Engineer: What surface does this 66-residue minibinder cover on its target, a DUF3829 domain-containing protein from Bacteroidota?

Target: MRNTVLLFALLVTTIYGCKQDKVAYADYNNEVVNEVKSADSTIRQLFTFKDFEAYPTVMGNYTSAFENINSNLKAIEAPGKDDSLRLAAIDLTTIYEEIAKQDFNTIYQLMHDSIYTPADSIKVDSLSDIMYSKWQIASEKFATIQQDFGAKYKISLE

Starting binder: MSEEKKERILKQVRFFLYAMRLFNLFFADDDEDLEKALKEFKEDVMEKFKISEEEAKEVIEEVLKE

Predicted starting complex, target first:
């Protein structure tokens, strides 16, 4: 009787503990991915903003959104020692923030501050290529880490 | 139109066309109706700057040649 009860309690605890770990990893994945989706939406809104003259009045909204996303990611606690998913998301969303604060803002200034020249057009093209290259590297790294994370913890990826 | 007004419109058009090109560079696999977006932008320019369709088309064509 005593040994049988202890065995069932141990077995139930072990199975329950494994299920709790899978749920914790799925919740963590969803938290991280939701912040990355918010960053994707924010940069898409920036790249579709059409009102050149209103840009200085709305730029703060985009930079604040990225600052909030990065803060939220930094506050997420990984359920175990493997923090690679969160760190890759921070790297990616930091690149989005740099694109918005520095690269896209520089392009705005080139178009705003002077007569637009062929030399300015060359600078704009160069900055666009740099922006895309930084984004492509970080985006592919996050996608790879997310795929590996999902396979490791048996999580359905969206 | 005045030279000052034309310069404002040129900056608006240049910025929009650049932003659209950048969006397509990053997100080319997304479905985006570029003809609809350009038509809506042209109408917005006409309304904001109080210019004719012919004037808006002329400025857009000028920027496309840059």
């Amino acid at each position: 009787m005593r040994n049988t009860v202890l065995l069932f309690a141990l077995l139930v605890t072990t199975i329950y503990g494994c299920k709790q770990d899978k749920v914790a990893y799925a919740d963590y994945n969803n938290e991280v991915v939701n912040e990355v989706k918010s960053a994707d939406s924010t940069i898409r809104q920036l790249f579709t903003f059409k009102d050149f003259e209103a840009y200085p009045t709305v730029m703060g909204n985009y930079t604040s959104a990225f600052e909030n996303i990065n803060s939220n990611l930094k506050a997420i606690e990984a359920p175990g020692k493997d923090d690679s998913l969160r760190l890759a998301a921070i790297d990616l969303t930091t690149i989005y923030e740099e694109i918005a604060k520095q690269d896209f803002n520089t392009i705005y200034q080139l178009m705003h501050d002077s007569i637009y020249t062929p030399a300015d057009s060359i600078k704009v093209d160069s900055l666009s290529d740099i922006m895309y290259s930084k984004w492509q590297i970080a985006s592919e790294k996050f996608a790879t880490i997310q795929q590996d994370f999902g396979a490791k913890y048996k999580i359905s990826l969206e | 139109m005045s030279e000052e007004k034309k310069e404002r419109i040129l900056k608006q058009v240049r910025f929009f066309l650049y932003a659209m090109r950048l969006f397509n560079l990053f997100f080319a696999d997304d479905d985006e109706d570029l003809e609809k977006a350009l038509k809506e932008f042209k109408e917005d320019v006409m309304e904001k700057f109080k210019i004719s369709e012919e004037e808006a088309k002329e400025v857009i064509e000028e920027v496309l040649k840059e």

Analyst: A mostly helical face, rich in aromatic side chains and bordered by charged ones, with the binder's first helix lying along it. The structures and binding effects are all predictions, as none of these binders has been made or tested.

Engineer: Binder Ala19, in that helix, rests against target Phe47. Would the A19E mutant be expected to bind less well than the starting design?

Analyst: Yes, far less well, and no reliable bound arrangement is predicted. Glutamate probably brings too much bulk and an unpaired charge up against the aromatic ring.

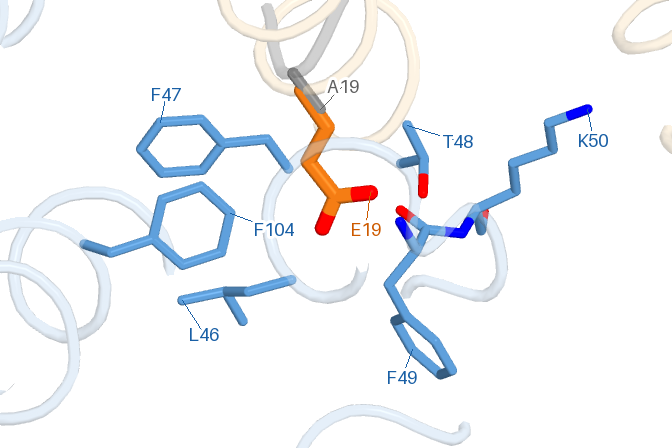
A19E laid onto the earlier pose near target Phe47 and Phe49, with the old side chain gray, the new one orange and target residues blue. Each close-up shows one of several predicted models, with close polar atoms joined by dashes; only those that persist from model to model count as bonds in the text.

Engineer: Binder Lys11 touches target Phe52 and hydrogen-bonds to the His112 backbone. Binder Phe26 sits among target Phe47, Ile99, Met131, Tyr132 and Trp135, while the binder's terminal Glu66 grazes target Tyr116. Does K11V/F26Y/E66N improve or worsen predicted binding?

Analyst: It worsens it, and the pose changes. Val11 meets target Tyr116, Ser121 and Val124, Tyr26 meets target Arg44, and Asn66 has no lasting contact. The added hydroxyl may suit Phe26's greasy pocket poorly, but the three changes cannot be separated.

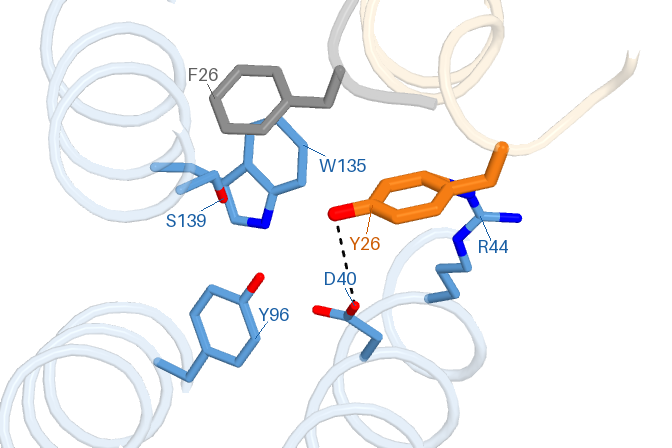
F26Y, with the old binder laid onto the new pose, near target Arg44, Tyr96 and Trp135.

Engineer: Binder Leu25 leans on target Tyr132. Is modelled binding gained or reduced with L25R?

Analyst: Neither, it is about the same, so leucine stays. Arginine keeps that contact and adds a salt bridge to target Asp129. The cost of taking those charges out of water may cancel the benefit.

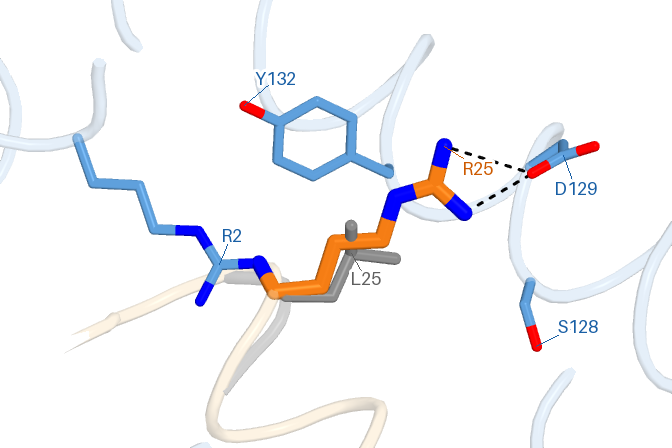
L25R beside target Asp129 and Tyr132.

Engineer: Binder Phe15 contacts target Phe52, Tyr55, Phe104, Tyr108 and Met111. Binder Leu22 contacts target Phe47, Phe104, Ser128 and Met131, one turn from Phe26 in its pocket. Tell me if F15V/L22Y/F26W compromises binding.

Analyst: Yes, severely in the prediction, which finds no dependable pose. Valine may leave a hollow while the two larger rings crowd their sites, though no single change can be blamed.

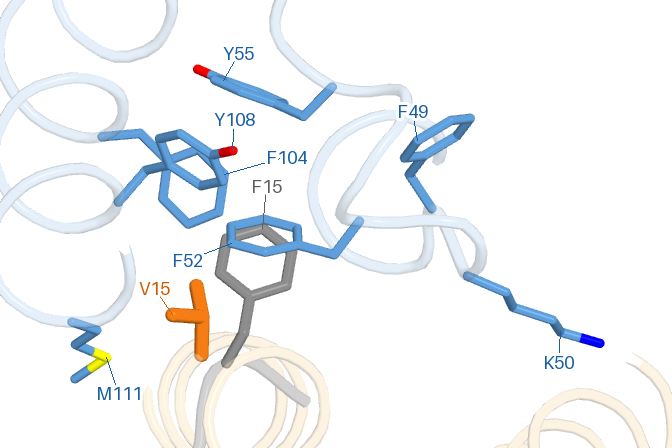
F15V among target Phe52, Tyr55, Phe104, Tyr108 and Met111.

Engineer: Binder Arg14 lies against target Met111 and Tyr116. Is R14K predicted to improve on the best design so far?

Analyst: No, it is a step backward. Lysine keeps the charge but only brushes those residues, suggesting that arginine's reach and flat end matter for packing.

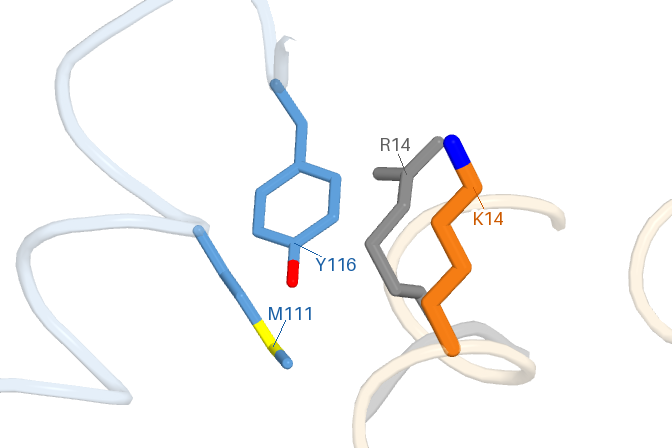
R14K beside target Met111 and Tyr116.

Engineer: K11L replaces the binder lysine that touches target Phe52 and bonds to the His112 backbone. Does it leave binding unchanged?

Analyst: No, predicted binding goes down. Leucine touches both residues, but its side chain cannot hydrogen-bond, and binder Phe15 loses target Met111. Either loss could contribute.

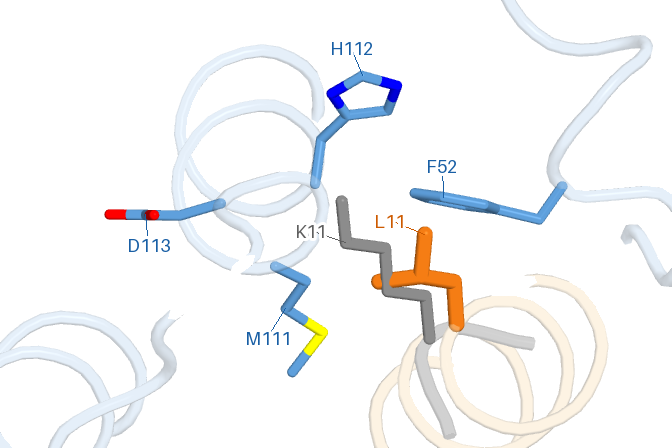
K11L near target Phe52, Met111 and His112.

Engineer: Would R14E, replacing the binder arginine on target Met111 and Tyr116, be expected to bind less well than the best design so far?

Analyst: Yes, far less well. Glutamate only skims Met111, and a new hydrogen bond from binder Gln12 to the target's Glu53 backbone does not compensate. Lost packing is again a likely cause, perhaps aggravated by the reversed charge.

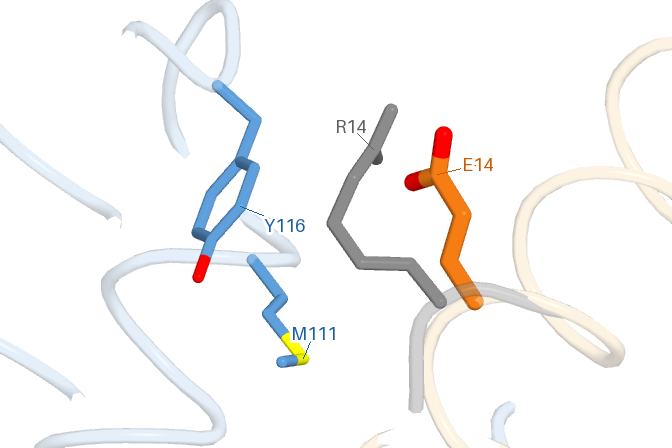
R14E beside target Met111 and Tyr116.

Engineer: Binder Arg21 pairs with target Asp125, Leu22 sits against target Phe47 and Phe104, and Glu40, in the binder's second helix, grazes target Lys50. Does R21K/L22H/E40Y improve or worsen binding?

Analyst: It is predicted to worsen it. Lys21 keeps the salt bridge, Tyr40 makes no stable contact, and His22 touches only target Ser128 and Tyr132. Binder Phe15 trades target Tyr55 and Tyr108 for Lys50, and binder Arg14 loses target Met111. Polar histidine in a hydrophobic site is a plausible cause, though not an isolated one.

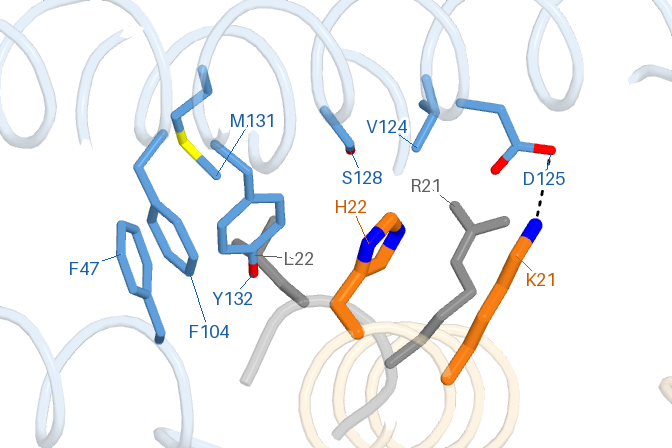
L22H and R21K near target Phe47, Phe104, Asp125, Ser128 and Tyr132.

Engineer: Binder Arg8 forms a salt bridge with target Glu53. Binder Gln12 touches target Asp51 and bonds to the Lys50 and Phe52 backbone, while Arg14 lies on target Met111 and Tyr116. Is binding gained or reduced with R8M/Q12S/R14Q?

Analyst: Greatly reduced, by prediction. Met8 and Gln14 still touch the same partners, but Ser12 scarcely reaches target Phe52. Target Glu53 loses its salt bridges to both binder Arg8 and Lys48. The missing polar links probably outweigh new contacts from binder Met20 to target Thr48 and binder Glu40 to target Lys50.

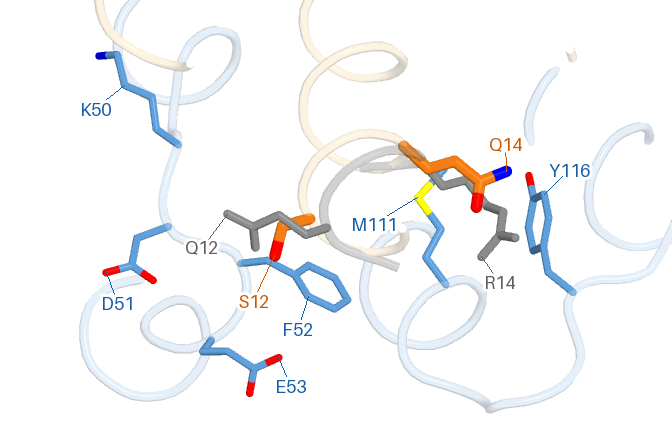
Q12S and R14Q near target Lys50, Phe52, Met111 and Tyr116.

Engineer: Binder Tyr18 contacts target Phe104, Ile107, Met111 and Val124 and hydrogen-bonds to Ser128. Binder Lys11 meets target Phe52 and His112, and binder Ala37 has no regular partner. Tell me if K11E/Y18K/A37S compromises binding.

Analyst: No, predicted binding is about intact, though the changes are not kept. Glu11 retains only target Phe52, and Ser37 grazes target Lys50. Lys18 runs along target Met111 and Val124, bonding to Ser121 and pairing with Asp125, while binder Arg21 gains a salt bridge to target Asp129. These links may offset the lost His112 bond and reduced packing by binder Arg14 and Phe15.

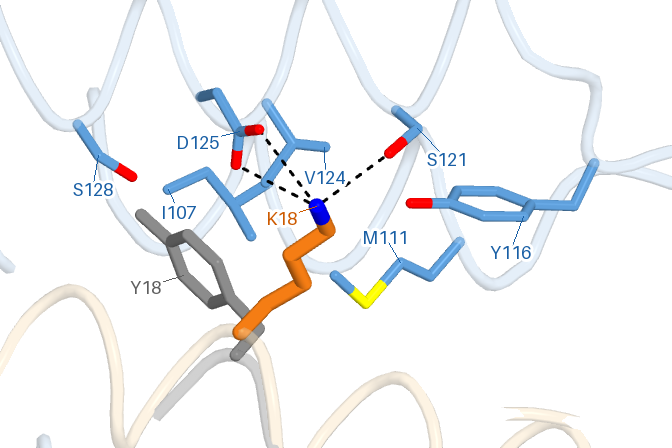
Y18K near target Met111, Ser121, Val124 and Asp125.

Engineer: R8E/K11H/F26L alters the binder's arginine on target Glu53, its lysine on target Phe52 and His112, and its phenylalanine beside target Trp135. Is this mutant predicted to be an improvement?

Analyst: No, a large step backward, with no trustworthy pose to explain it. Repulsion from Glu53 and an underfilled pocket are both possibilities.

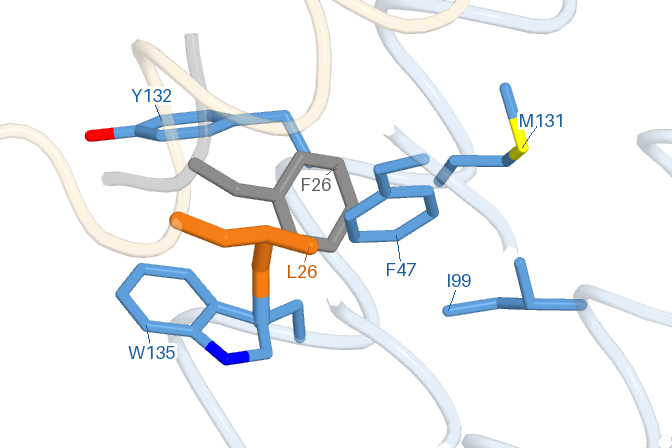
F26L among target Phe47, Ile99, Met131, Tyr132 and Trp135.

Engineer: Binder Phe23 rests on target Arg44, Phe47 and Thr48. Does F23Y leave predicted binding unchanged?

Analyst: Yes, essentially, so the starting design remains the best design so far. Tyrosine keeps those contacts and adds a hydrogen bond to Arg44, which may merely replace bonds to water.

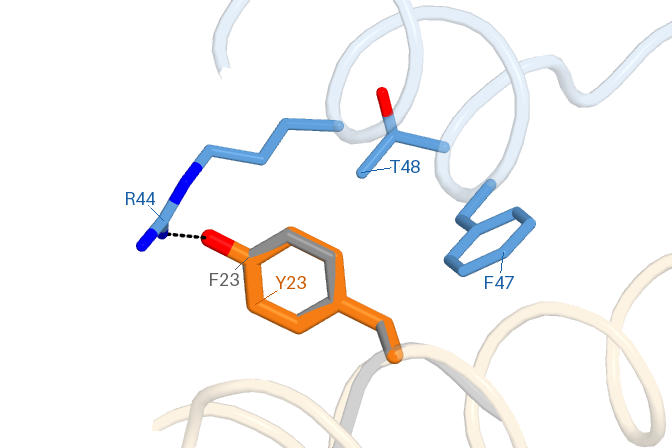
F23Y beside target Arg44, Phe47 and Thr48.

Engineer: A19G removes the binder methyl group next to target Phe47. Would this mutant bind less well than the best design so far?

Analyst: No, it is predicted to bind better, and it is carried forward. Glycine hardly touches Phe47, so the contacts do not explain the gain. Space may be tight here, which would also fit the result with glutamate.

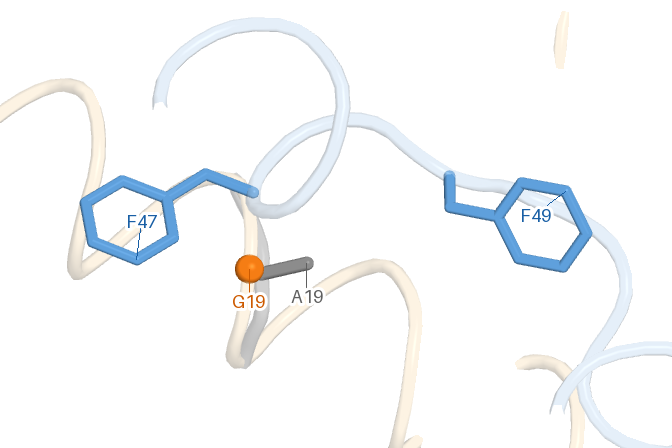
A19G beside target Phe47 and Phe49.

Engineer: With Gly19 in place, binder Met20 grazes target Phe47 and Thr48, Phe23 rests on those and target Arg44, and Leu25 touches target Tyr132. Does M20L/F23Y/L25R improve or worsen binding?

Analyst: It improves predicted binding, and all three changes are kept. Leu20 makes the same light contacts, Tyr23 adds a hydrogen bond to target Arg44, and Arg25 keeps target Tyr132 while pairing with Asp129 and bonding to Ser128. Binder Tyr18 now bonds to the target backbone at Val124 and Ser128, and binder Phe27 loses target Phe47. F23Y and L25R each looked neutral earlier, so the gain could come from Leu20, the combination or the presence of Gly19.

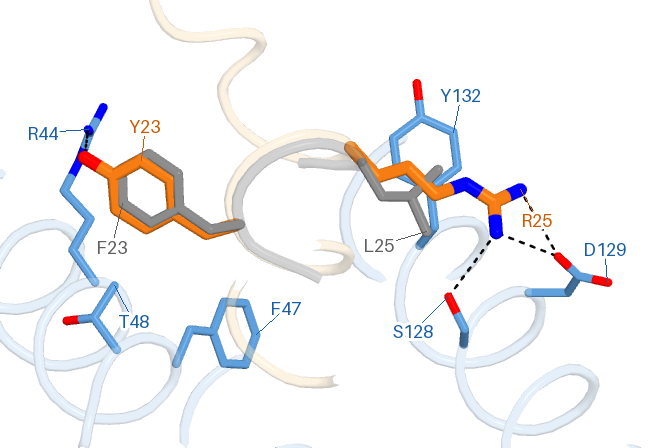
F23Y and L25R near target Arg44, Phe47, Ser128, Asp129 and Tyr132.

Engineer: Besides those backbone bonds, binder Tyr18 now touches target Phe104, Ile107, Met111, Val124, Ser128 and Met131. Is modelled binding gained or reduced with Y18T?

Analyst: Neither, it is roughly equal, and tyrosine stays. Threonine touches only target Met111. Binder Phe15 gains target Phe49, while binder Arg25 loses its bond to target Ser128. The contacts do not explain this tolerance, but the ring apparently contributes less than its many neighbours suggest.

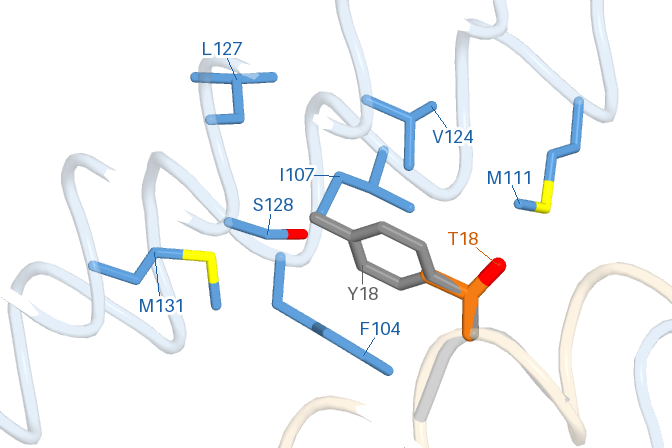
Y18T near target Phe104, Met111, Val124 and Ser128.

Engineer: Binder Lys48, in the second helix, pairs with target Asp51 and Glu53. Lys11 still meets target Phe52 and His112, and Phe26 fills its pocket. Tell me if K11G/F26K/K48R compromises binding.

Analyst: Yes, the predicted loss is large. Gly11 only brushes target Phe52 and Met111. Arg48 keeps target Asp51 and bonds to the Lys50 backbone, but loses Glu53. Lys26 bonds to target Ser139 and retains only Trp135 from the pocket, and binder Tyr18 loses its backbone bonds. Trading a buried ring for a charge is probably costly, although the other changes may share responsibility.

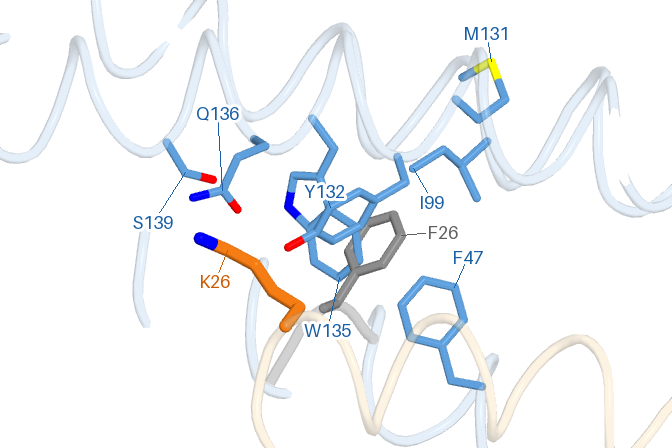
F26K near target Phe47, Tyr132, Trp135 and Ser139.

Engineer: Which design is best overall?

Analyst: The one carrying A19G/M20L/F23Y/L25R. It is predicted to bind far better than the start, with a confidently modelled interface.

Final binder: MSEEKKERILKQVRFFLYGLRLYNRFFADDDEDLEKALKEFKEDVMEKFKISEEEAKEVIEEVLKE

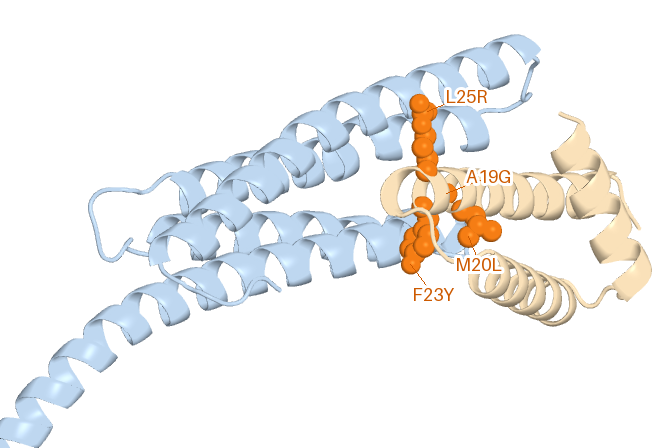
The whole final complex, with the target pale blue, the binder pale orange and the side chains changed by A19G/M20L/F23Y/L25R as orange spheres.

Engineer: What does this target want from a binder?

Analyst: The predictions favor a helix that lays a hydrophobic stripe, Phe15, Leu22 and Phe26, across the surface around target Phe47 and Phe104. Every mutant altering that stripe fares worse, though each carries several changes. Single changes support glycine at binder position 19, lysine at 11 to reach the target's His112 backbone, and arginine at 14 to cover target Met111 and Tyr116.

At the edges, the favored design holds the target's Lys50 to Glu53 stretch with binder Arg8, Gln12 and Lys48. Binder Tyr23 and Arg25 reach target Arg44 and Asp129, with a predicted gain seen only alongside Leu20 and Gly19. Binder position 18 appears tolerant. The predictions argue against bulk or charge at 19, an acid at 14, and polar or resized side chains in the stripe, and an extra hydrogen bond or salt bridge alone need not bring a gain.